The target is a cupin domain-containing protein from Undibacterium: MAIPYLQSGQVCSVLPADVATDTLQSLALFKDPHLEVIRMVLPAGKTIPPHHVNGPITIHCLAGEVAVKSEQQTYSLDAGDLQYFAGGVEHQLEAMQASVLLVSIVLIPSSAS

The starting design is a 68-residue minibinder: GKPLTNEELKKELREVVKNVETEEELIEAVKKAVKDPKFQKAPADSYAYLYLIMSDIWKELLKERKSQ

Structure prediction before any mutation:
């Protein structure tokens, strides 16, 4: 059974010790009017094309290694590393190994300038 | 509105990618899904999350076509 959508105050294990990375699933952990929080599981070699979100985003690598490209630079995220992007900054990802990321997105209405 | 479960989301996204033939079409389908009110009830509707789910489904469909 998939992890239930978190209610206020509930705890989940984002990186459970008893599950191999290659069997772990990507999963929305919760979304409320202000935040969207996702576990992303990327097999080795998986890419996410260039994209952005309206609000600020953090990308926290919990396992593996991910290359993140933005504004003609490439950043390497290993386990324990956290990266921040302001809203609207384009980025793309490539998993150099099987990887688990915790992604948090601040939700901002698109009409805000 | 009641949020979609992850299983309901995957089922809906399978219908979206069912006839996608190229990576360019997949990327366009993801861009459309991000803006679709149907998926605003999804547990997550960001580009990266929808791309992950839709690309996995699409790869499964491509394998089914080759196994014939």
């Amino acid at each position: 059974m998939a992890i239930p959508y978190l209610q206020s105050g509930q705890v989940c294990s984002v990186l459970p010790a008893d599950v191999a990375t290659d069997t772990l699933q990507s999963l929305a952990l919760f979304k409320d009017p202000h935040l969207e929080v996702i576990r992303m599981v990327l097999p080795a070699g998986k890419t996410i094309p260039p994209h952005h979100v309206n609000g600020p985003i953090t990308i926290h690598c919990l396992a593996g290694e991910v290359a993140v490209k933005s504004e003609q630079q490439t950043y390497s995220l290993d386990a324990g590393d956290l990266q921040y992007f302001a809203g609207g900054v384009e980025h793309q990802l490539e998993a150099m190994q099987a990887s688990v990321l915790l992604v948090s997105i601040v939700l901002i209405p698109s009409s805000a300038s | 509105g009641k949020p979609l479960t992850n299983e309901e989301l995957k089922k809906e996204l399978r219908e979206v990618v069912k006839n996608v033939e190229t990576e360019e079409e997949l990327i366009e389908a993801v861009k459309k899904a991000v803006k679709d009110p149907k998926f605003q009830k999804a547990p997550a509707d960001s580009y990266a999350y929808l791309y992950l789910i839709m690309s996995d489904i699409w790869k499964e469909l491509l394998k089914e076509r080759k196994s014939q």

All structures and binding outcomes here are computer predictions, not measurements.

## Round 1

Does Y47F/Y49R hurt the binder's binding? Yes, predicted binding is worse. In the starting design, binder Y47 rests against target H51, and binder Y49 against target S26, L27 and I38. The variant has no reliable pose. Arginine may suit that largely nonpolar patch poorly, though neither swap is tested alone. The starting design remains the running best.

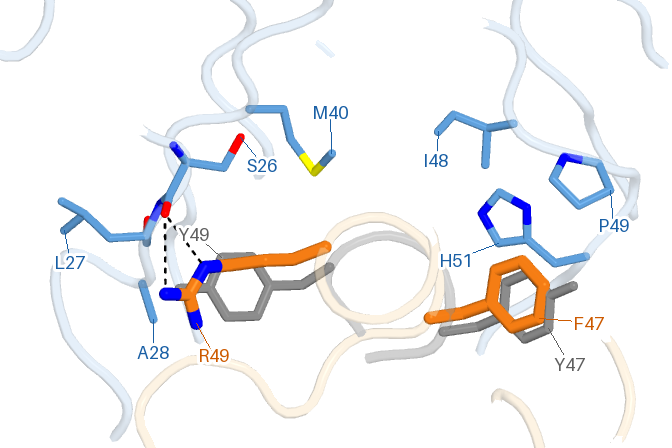
Y47F/Y49R near target S26, L27 and H51, with old side chains in gray, new ones in orange and target residues in blue. Each close-up shows one of several predicted models, with close polar atoms joined by dashes; a bond that most other predictions lack is treated as absent in the text.

## Round 2

Is A44K/Y47A/Y51K something I'd regret ordering? Probably; modelled binding gets far worse, and the swaps are dropped. Binder A44 originally sits against target A28, E36 and I38, while the two tyrosines cover target I48, P49 and H51. The new contacts are uncertain, but losing both rings and adding charges probably spoils this packing.

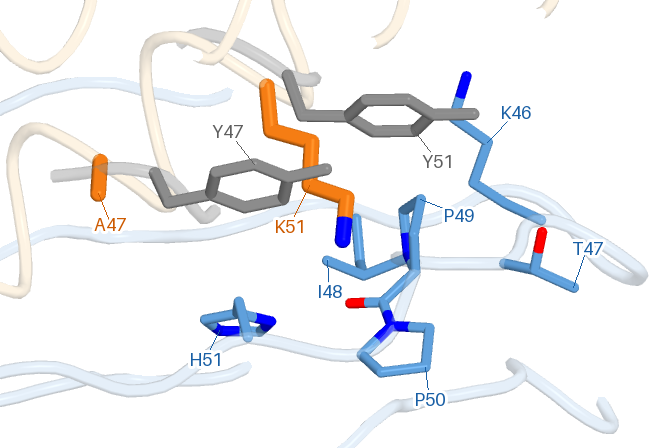
Y47A/Y51K laid onto the earlier pose, beside target I48, P49 and H51.

## Round 3

How would you describe the impact of P43N/Y47F on binding? Negligible, the prediction suggests. Binder N43 gains a backbone hydrogen bond to target Y5, which the proline only grazed, and binder F47 reaches target I48 and P49 as well as H51. Binder S46, however, loses its hydrogen bonds to target E36. Gains and losses may cancel, and the starting design stays.

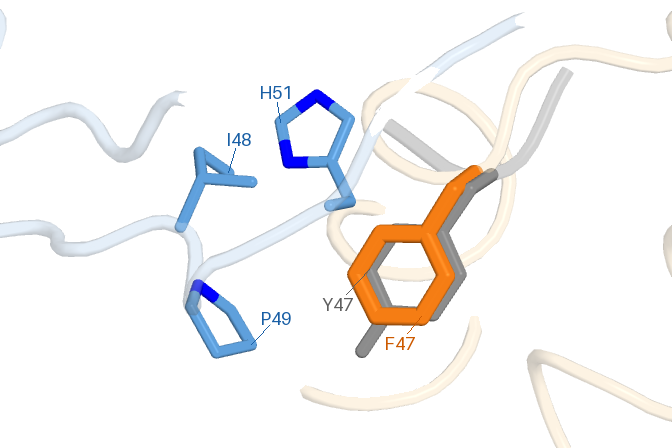
Y47F beside target I48, P49 and H51.

## Round 4

Is Y51E/K59W harmful or helpful? Very harmful in the prediction, so neither swap is kept. Replacing binder K59 removes a positive charge near target K46, but replacing binder Y51 takes a ring off target I48 and P49. No dependable pose emerges. A plausible cause is that glutamate is a poor partner for those nonpolar side chains.

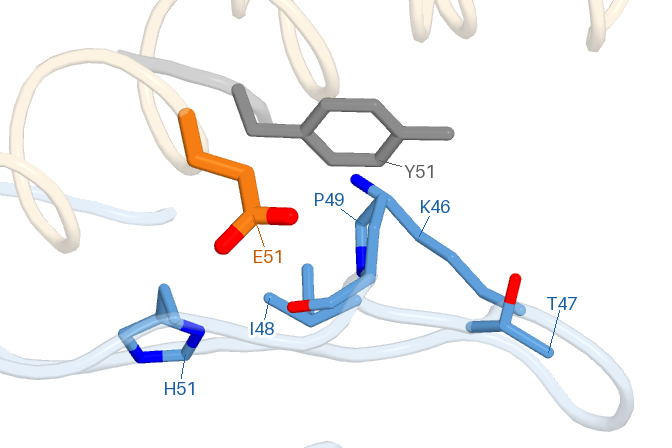
Y51E near target K46, I48 and P49.

## Round 5

Does N6I/A44F/Y47L hurt binding? Yes, computed binding falls sharply, and the starting design stands. Binder N6 has no stable contact to lose. Phenylalanine may be too large where binder A44 meets target A28, E36 and I38, and leucine may cover target H51 less well than a ring. The variant cannot be placed reliably, so both ideas remain guesses.

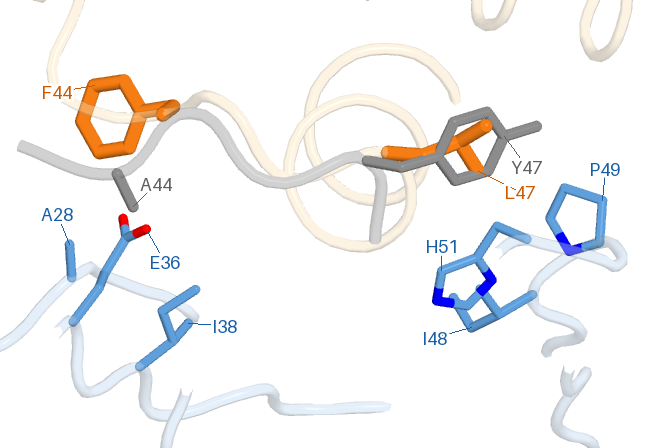
A44F/Y47L with target A28, E36, I38 and H51.

## Round 6

Would I regret ordering N6L/I27V/P43I? Probably; predicted binding gets worse, and the swaps are set aside. Binder V27 keeps the contact with target P49, binder L6 only brushes target L27, and binder I43 is as peripheral as the proline was. The cost may be indirect, since target E36 loses its packing with binder A44 and its backbone hydrogen bond with binder S46. Similar losses are tolerated in round 3, however.

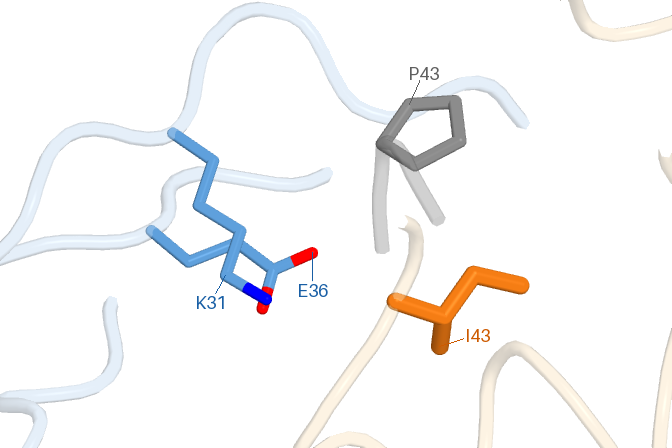
P43I near target K31 and E36, with the old binder laid onto the new pose.

## Round 7

What is the impact of T22S/D45Y/S55E on binding? Negative, by the prediction, so the running best is unchanged. Binder D45 originally forms a salt bridge with target K31, binder S55 hydrogen-bonds to target K46, and binder T22 has no lasting contact. A bulky tyrosine may disturb the loop at position 45, but without a trustworthy pose the cause stays open.

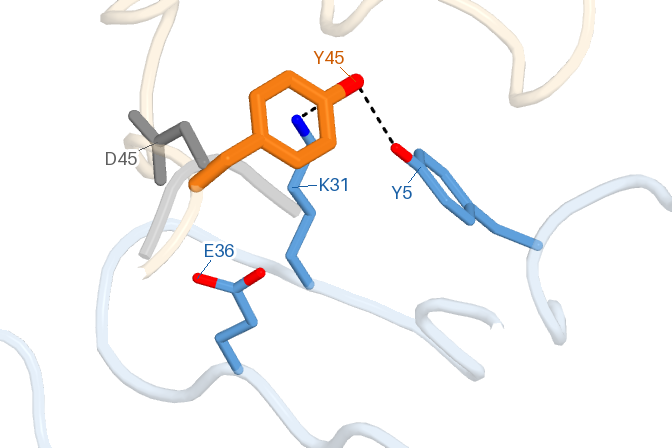
D45Y near target Y5, K31 and E36.

## Round 8

Is N6E/D45N harmful or helpful? Helpful, apparently: predicted binding improves, and this becomes the running best. Binder D45 pairs with target K31 but also lies near the negative charge of target E36. Neutral N45 hydrogen-bonds to that lysine and keeps the backbone bond to the glutamate, plausibly relieving repulsion. Binder E6 now skims target A28, and binder Y47 and Y49 gain packing on target I48 and A28, respectively. Neither swap can take sole credit.

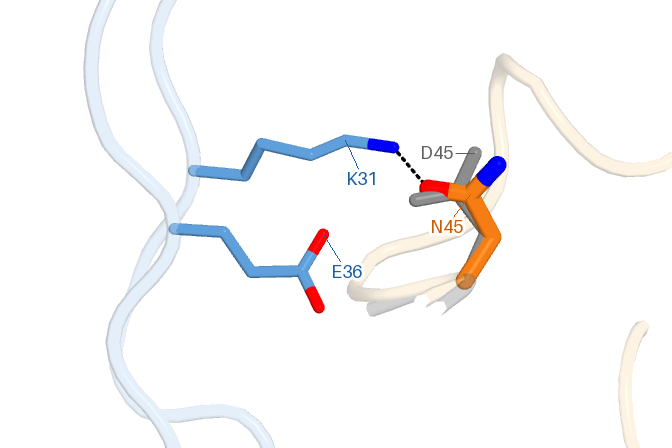
D45N beside target K31 and E36.

## Round 9

Does K41R/A42E hurt binding? Yes, badly in the model, and both swaps are discarded. Binder K41 has no steady partner, whereas binder A42 makes a backbone hydrogen bond with target K31. A larger, charged residue might unsettle this loop, but there is no reliable new pose to explain the drop.

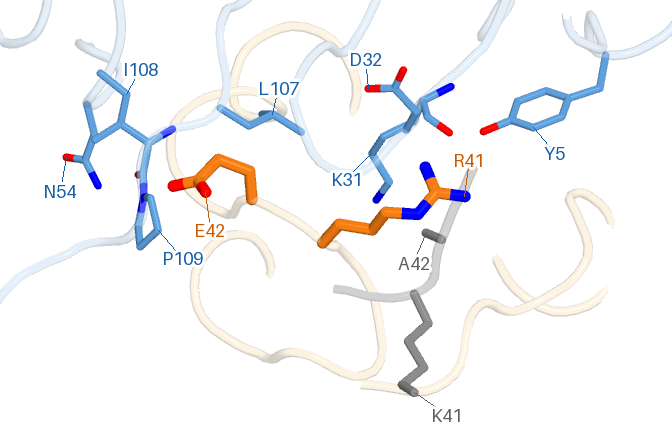
K41R/A42E laid onto the earlier pose, near target Y5, K31 and D32.

## Round 10

Is S46I/Y49R an order I'd regret? Probably; binding is expected to be far worse, so the round 8 design stays. Binder I46 touches target I38 and I105 but gives up the serine's hydrogen bonds to target E36. Binder R49 lies against target S26 and M40, losing the tyrosine's contacts with target L27, A28 and I38. Either loss could matter, and Y49R also figures in the setback of round 1.

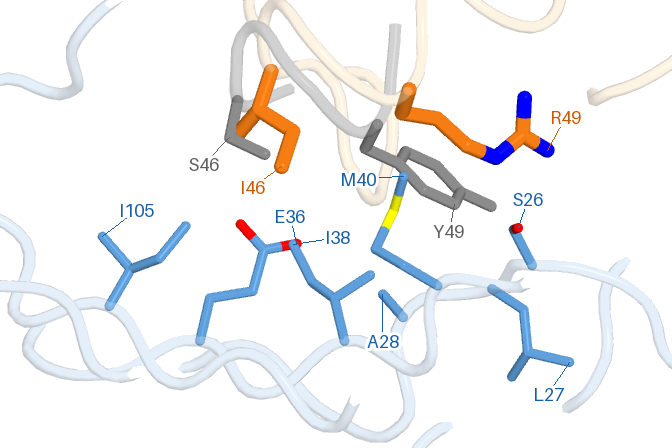
S46I/Y49R among target S26, E36, I38, M40 and I105.

## Round 11

How would you describe the effect of Y47W/L52M/S55D? Negligible, most likely: computed binding is about the same, and the swaps are not adopted. Binder W47 covers target I48, P49 and H51, as the tyrosine does in the running best. Binder M52 keeps the leucine's contacts with target M40, L42, K46 and I48. Binder D55 turns a hydrogen bond with target K46 into a salt bridge, with no evident net benefit.

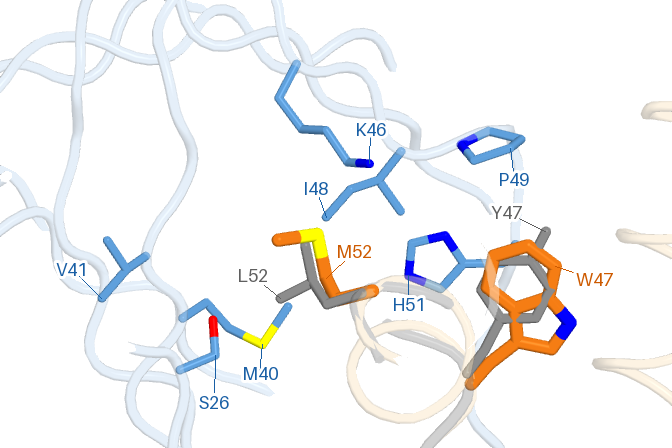
Y47W/L52M with target M40, K46, I48, P49 and H51.

## Round 12

Is S46L/Y47W harmful or helpful? Strongly harmful to predicted binding, so the running best holds. Binder L46 meets target I38, V53 and I105 but loses the serine's hydrogen bonds to target E36, and binder Y49 loses hold of target A28. Binder W47 keeps the same partners and appears tolerated in round 11, which makes the leucine the likelier cause.

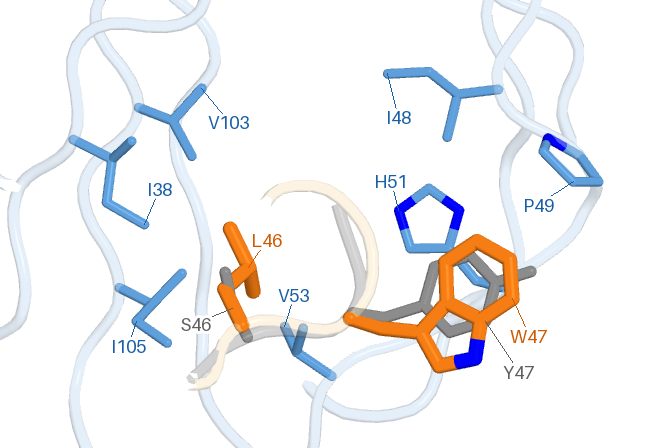
S46L/Y47W among target I38, I48, H51, V53 and I105.

## Round 13

Does A42W/S46G hurt binding? Yes, modelled binding is much weaker, and the pair is dropped. Binder W42 only grazes target K31, where alanine made a backbone hydrogen bond. Binder G46 keeps the backbone bond to target E36 but lacks the serine's side-chain bond, and binder P43 loses its bond to target Y5. Together these changes probably loosen the loop's grip.

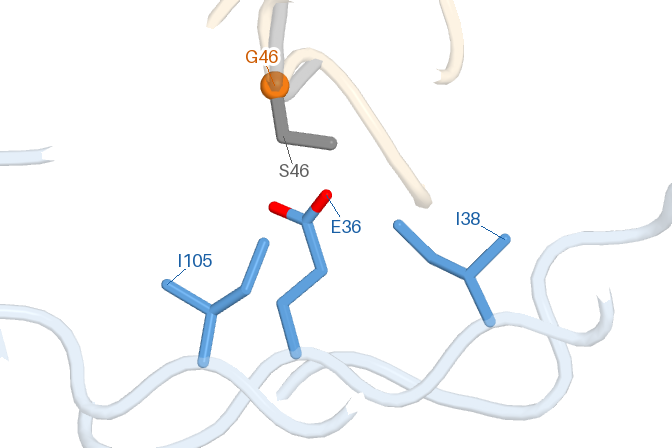
S46G near target E36, I38 and I105.

## Round 14

Would I regret ordering E6G/F39R? Probably; predicted binding gets far worse, and neither swap is carried forward. Binder E6 and F39 only brush target A28 and K31, respectively, and their replacements make no stable contact. Yet binder S46 loses its hydrogen bonds to target E36. Both swaps lie in helices and may disturb the fold that supports the binding loop.

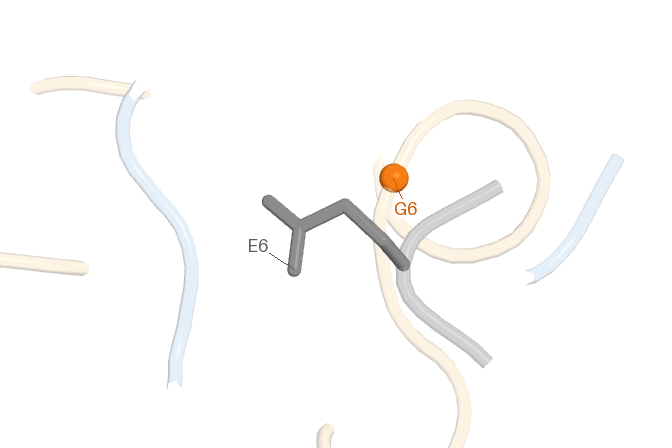
E6G with the old binder laid onto the new pose and no target residue close enough to draw.

## Round 15

What impact does P43G/Y51R have on binding? A strongly negative one in the prediction, leaving the round 8 design in place. There, binder P43 rests on target Y5 and makes a backbone hydrogen bond with it, while binder Y51 covers target I48 and P49. The variant has no convincing pose. Glycine may slacken the loop, and a charge at position 51 again accompanies a large loss.

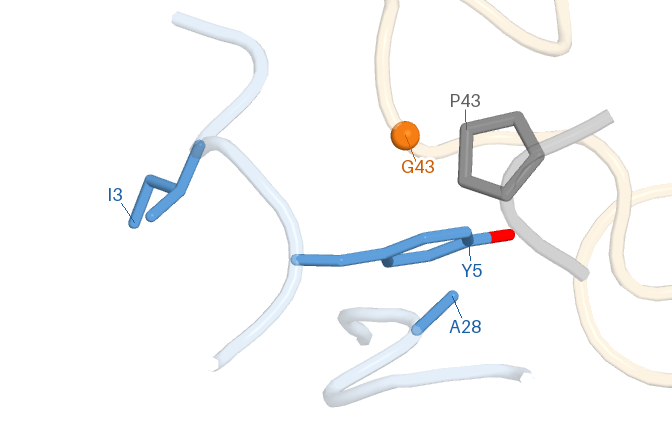
P43G near target I3, Y5 and A28.

## Round 16

Is P3R/S46Y/Y47F harmful or helpful? Helpful, apparently: computed binding improves, and all three swaps join the running best. Binder Y46 keeps the backbone bond to target E36, nestles among target I38, H51, V53, I57, V103 and I105, and hydrogen-bonds to target H51 and H91. Tyrosine may suit this pocket because it offers both a ring for the nonpolar walls and a hydroxyl for the histidines, which isoleucine, leucine and glycine cannot.

Binder R3 also adds hydrogen bonds to target Y5 and the backbone of target K31, where proline had no steady contact, and binder F47 keeps the tyrosine's partners. The gain cannot be assigned to one swap.

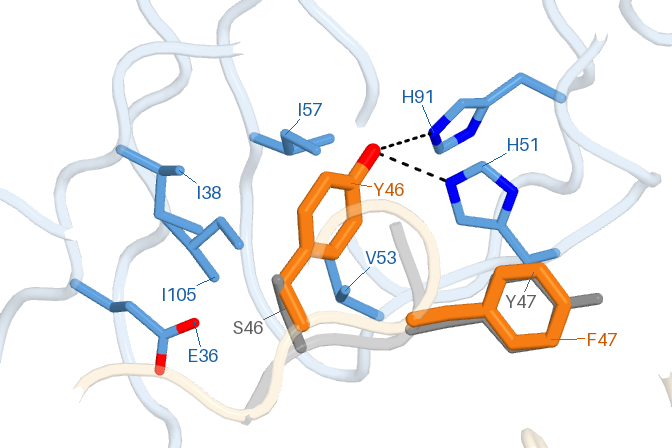
S46Y/Y47F among target E36, I38, H51, V53, I57, H91 and I105.

## Round 17

Does F47Y/A48R/D56P hurt binding? Yes, predicted binding is far worse, with no reliable pose, and the swaps are rejected. Tyrosine at binder position 47 is tolerated in earlier designs, so suspicion falls on the other two. Arginine may crowd the spot where binder A48 meets target I48. Binder D56 hardly contacts target K46, but proline could break its helix.

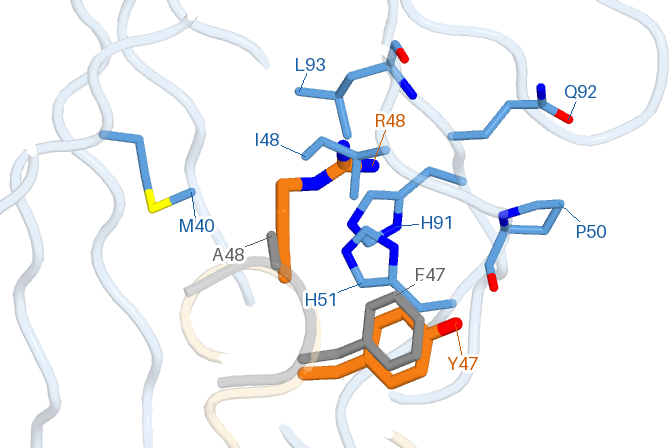
F47Y/A48R laid onto the earlier pose, near target M40, I48, H51 and H91.

## What does this target want from a binder?

The overall best design comes from round 16. It carries P3R/N6E/D45N/S46Y/Y47F and is predicted to bind far better than the start, with a confidently modelled interface.

Its sequence is: GKRLTEEELKKELREVVKNVETEEELIEAVKKAVKDPKFQKAPANYFAYLYLIMSDIWKELLKERKSQ

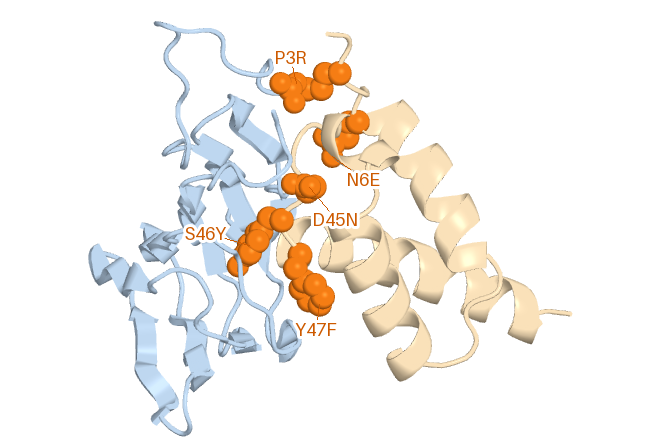
The final complex, with the target in pale blue, the binder in pale orange and side chains that differ from the start as orange spheres.

The predictions favor an interface carried by the binder's loop at positions 43 to 46 and the helix that follows. In the loop, they favor proline at 43 against target Y5, a small residue at 44, a neutral hydrogen-bonding side chain at 45 near target K31 and E36, and tyrosine at 46 in the nonpolar pocket by target H51 and H91. Arginine at binder position 3 adds hydrogen bonds nearby.

Along the helix, they favor aromatic rings at 47 and 51 over target I48 and P49, a small residue at 48, tyrosine at 49 against target A28 and I38, and leucine or methionine at 52 by target M40 and L42. Serine or aspartate at 55 can engage target K46.

The predictions disfavor charges at binder positions 48, 49 and 51, bulk at 42 and 44, aliphatic side chains or glycine at 46, and swaps likely to loosen the loop or break a helix. Every round combines swaps, so these preferences are inferences about individual positions.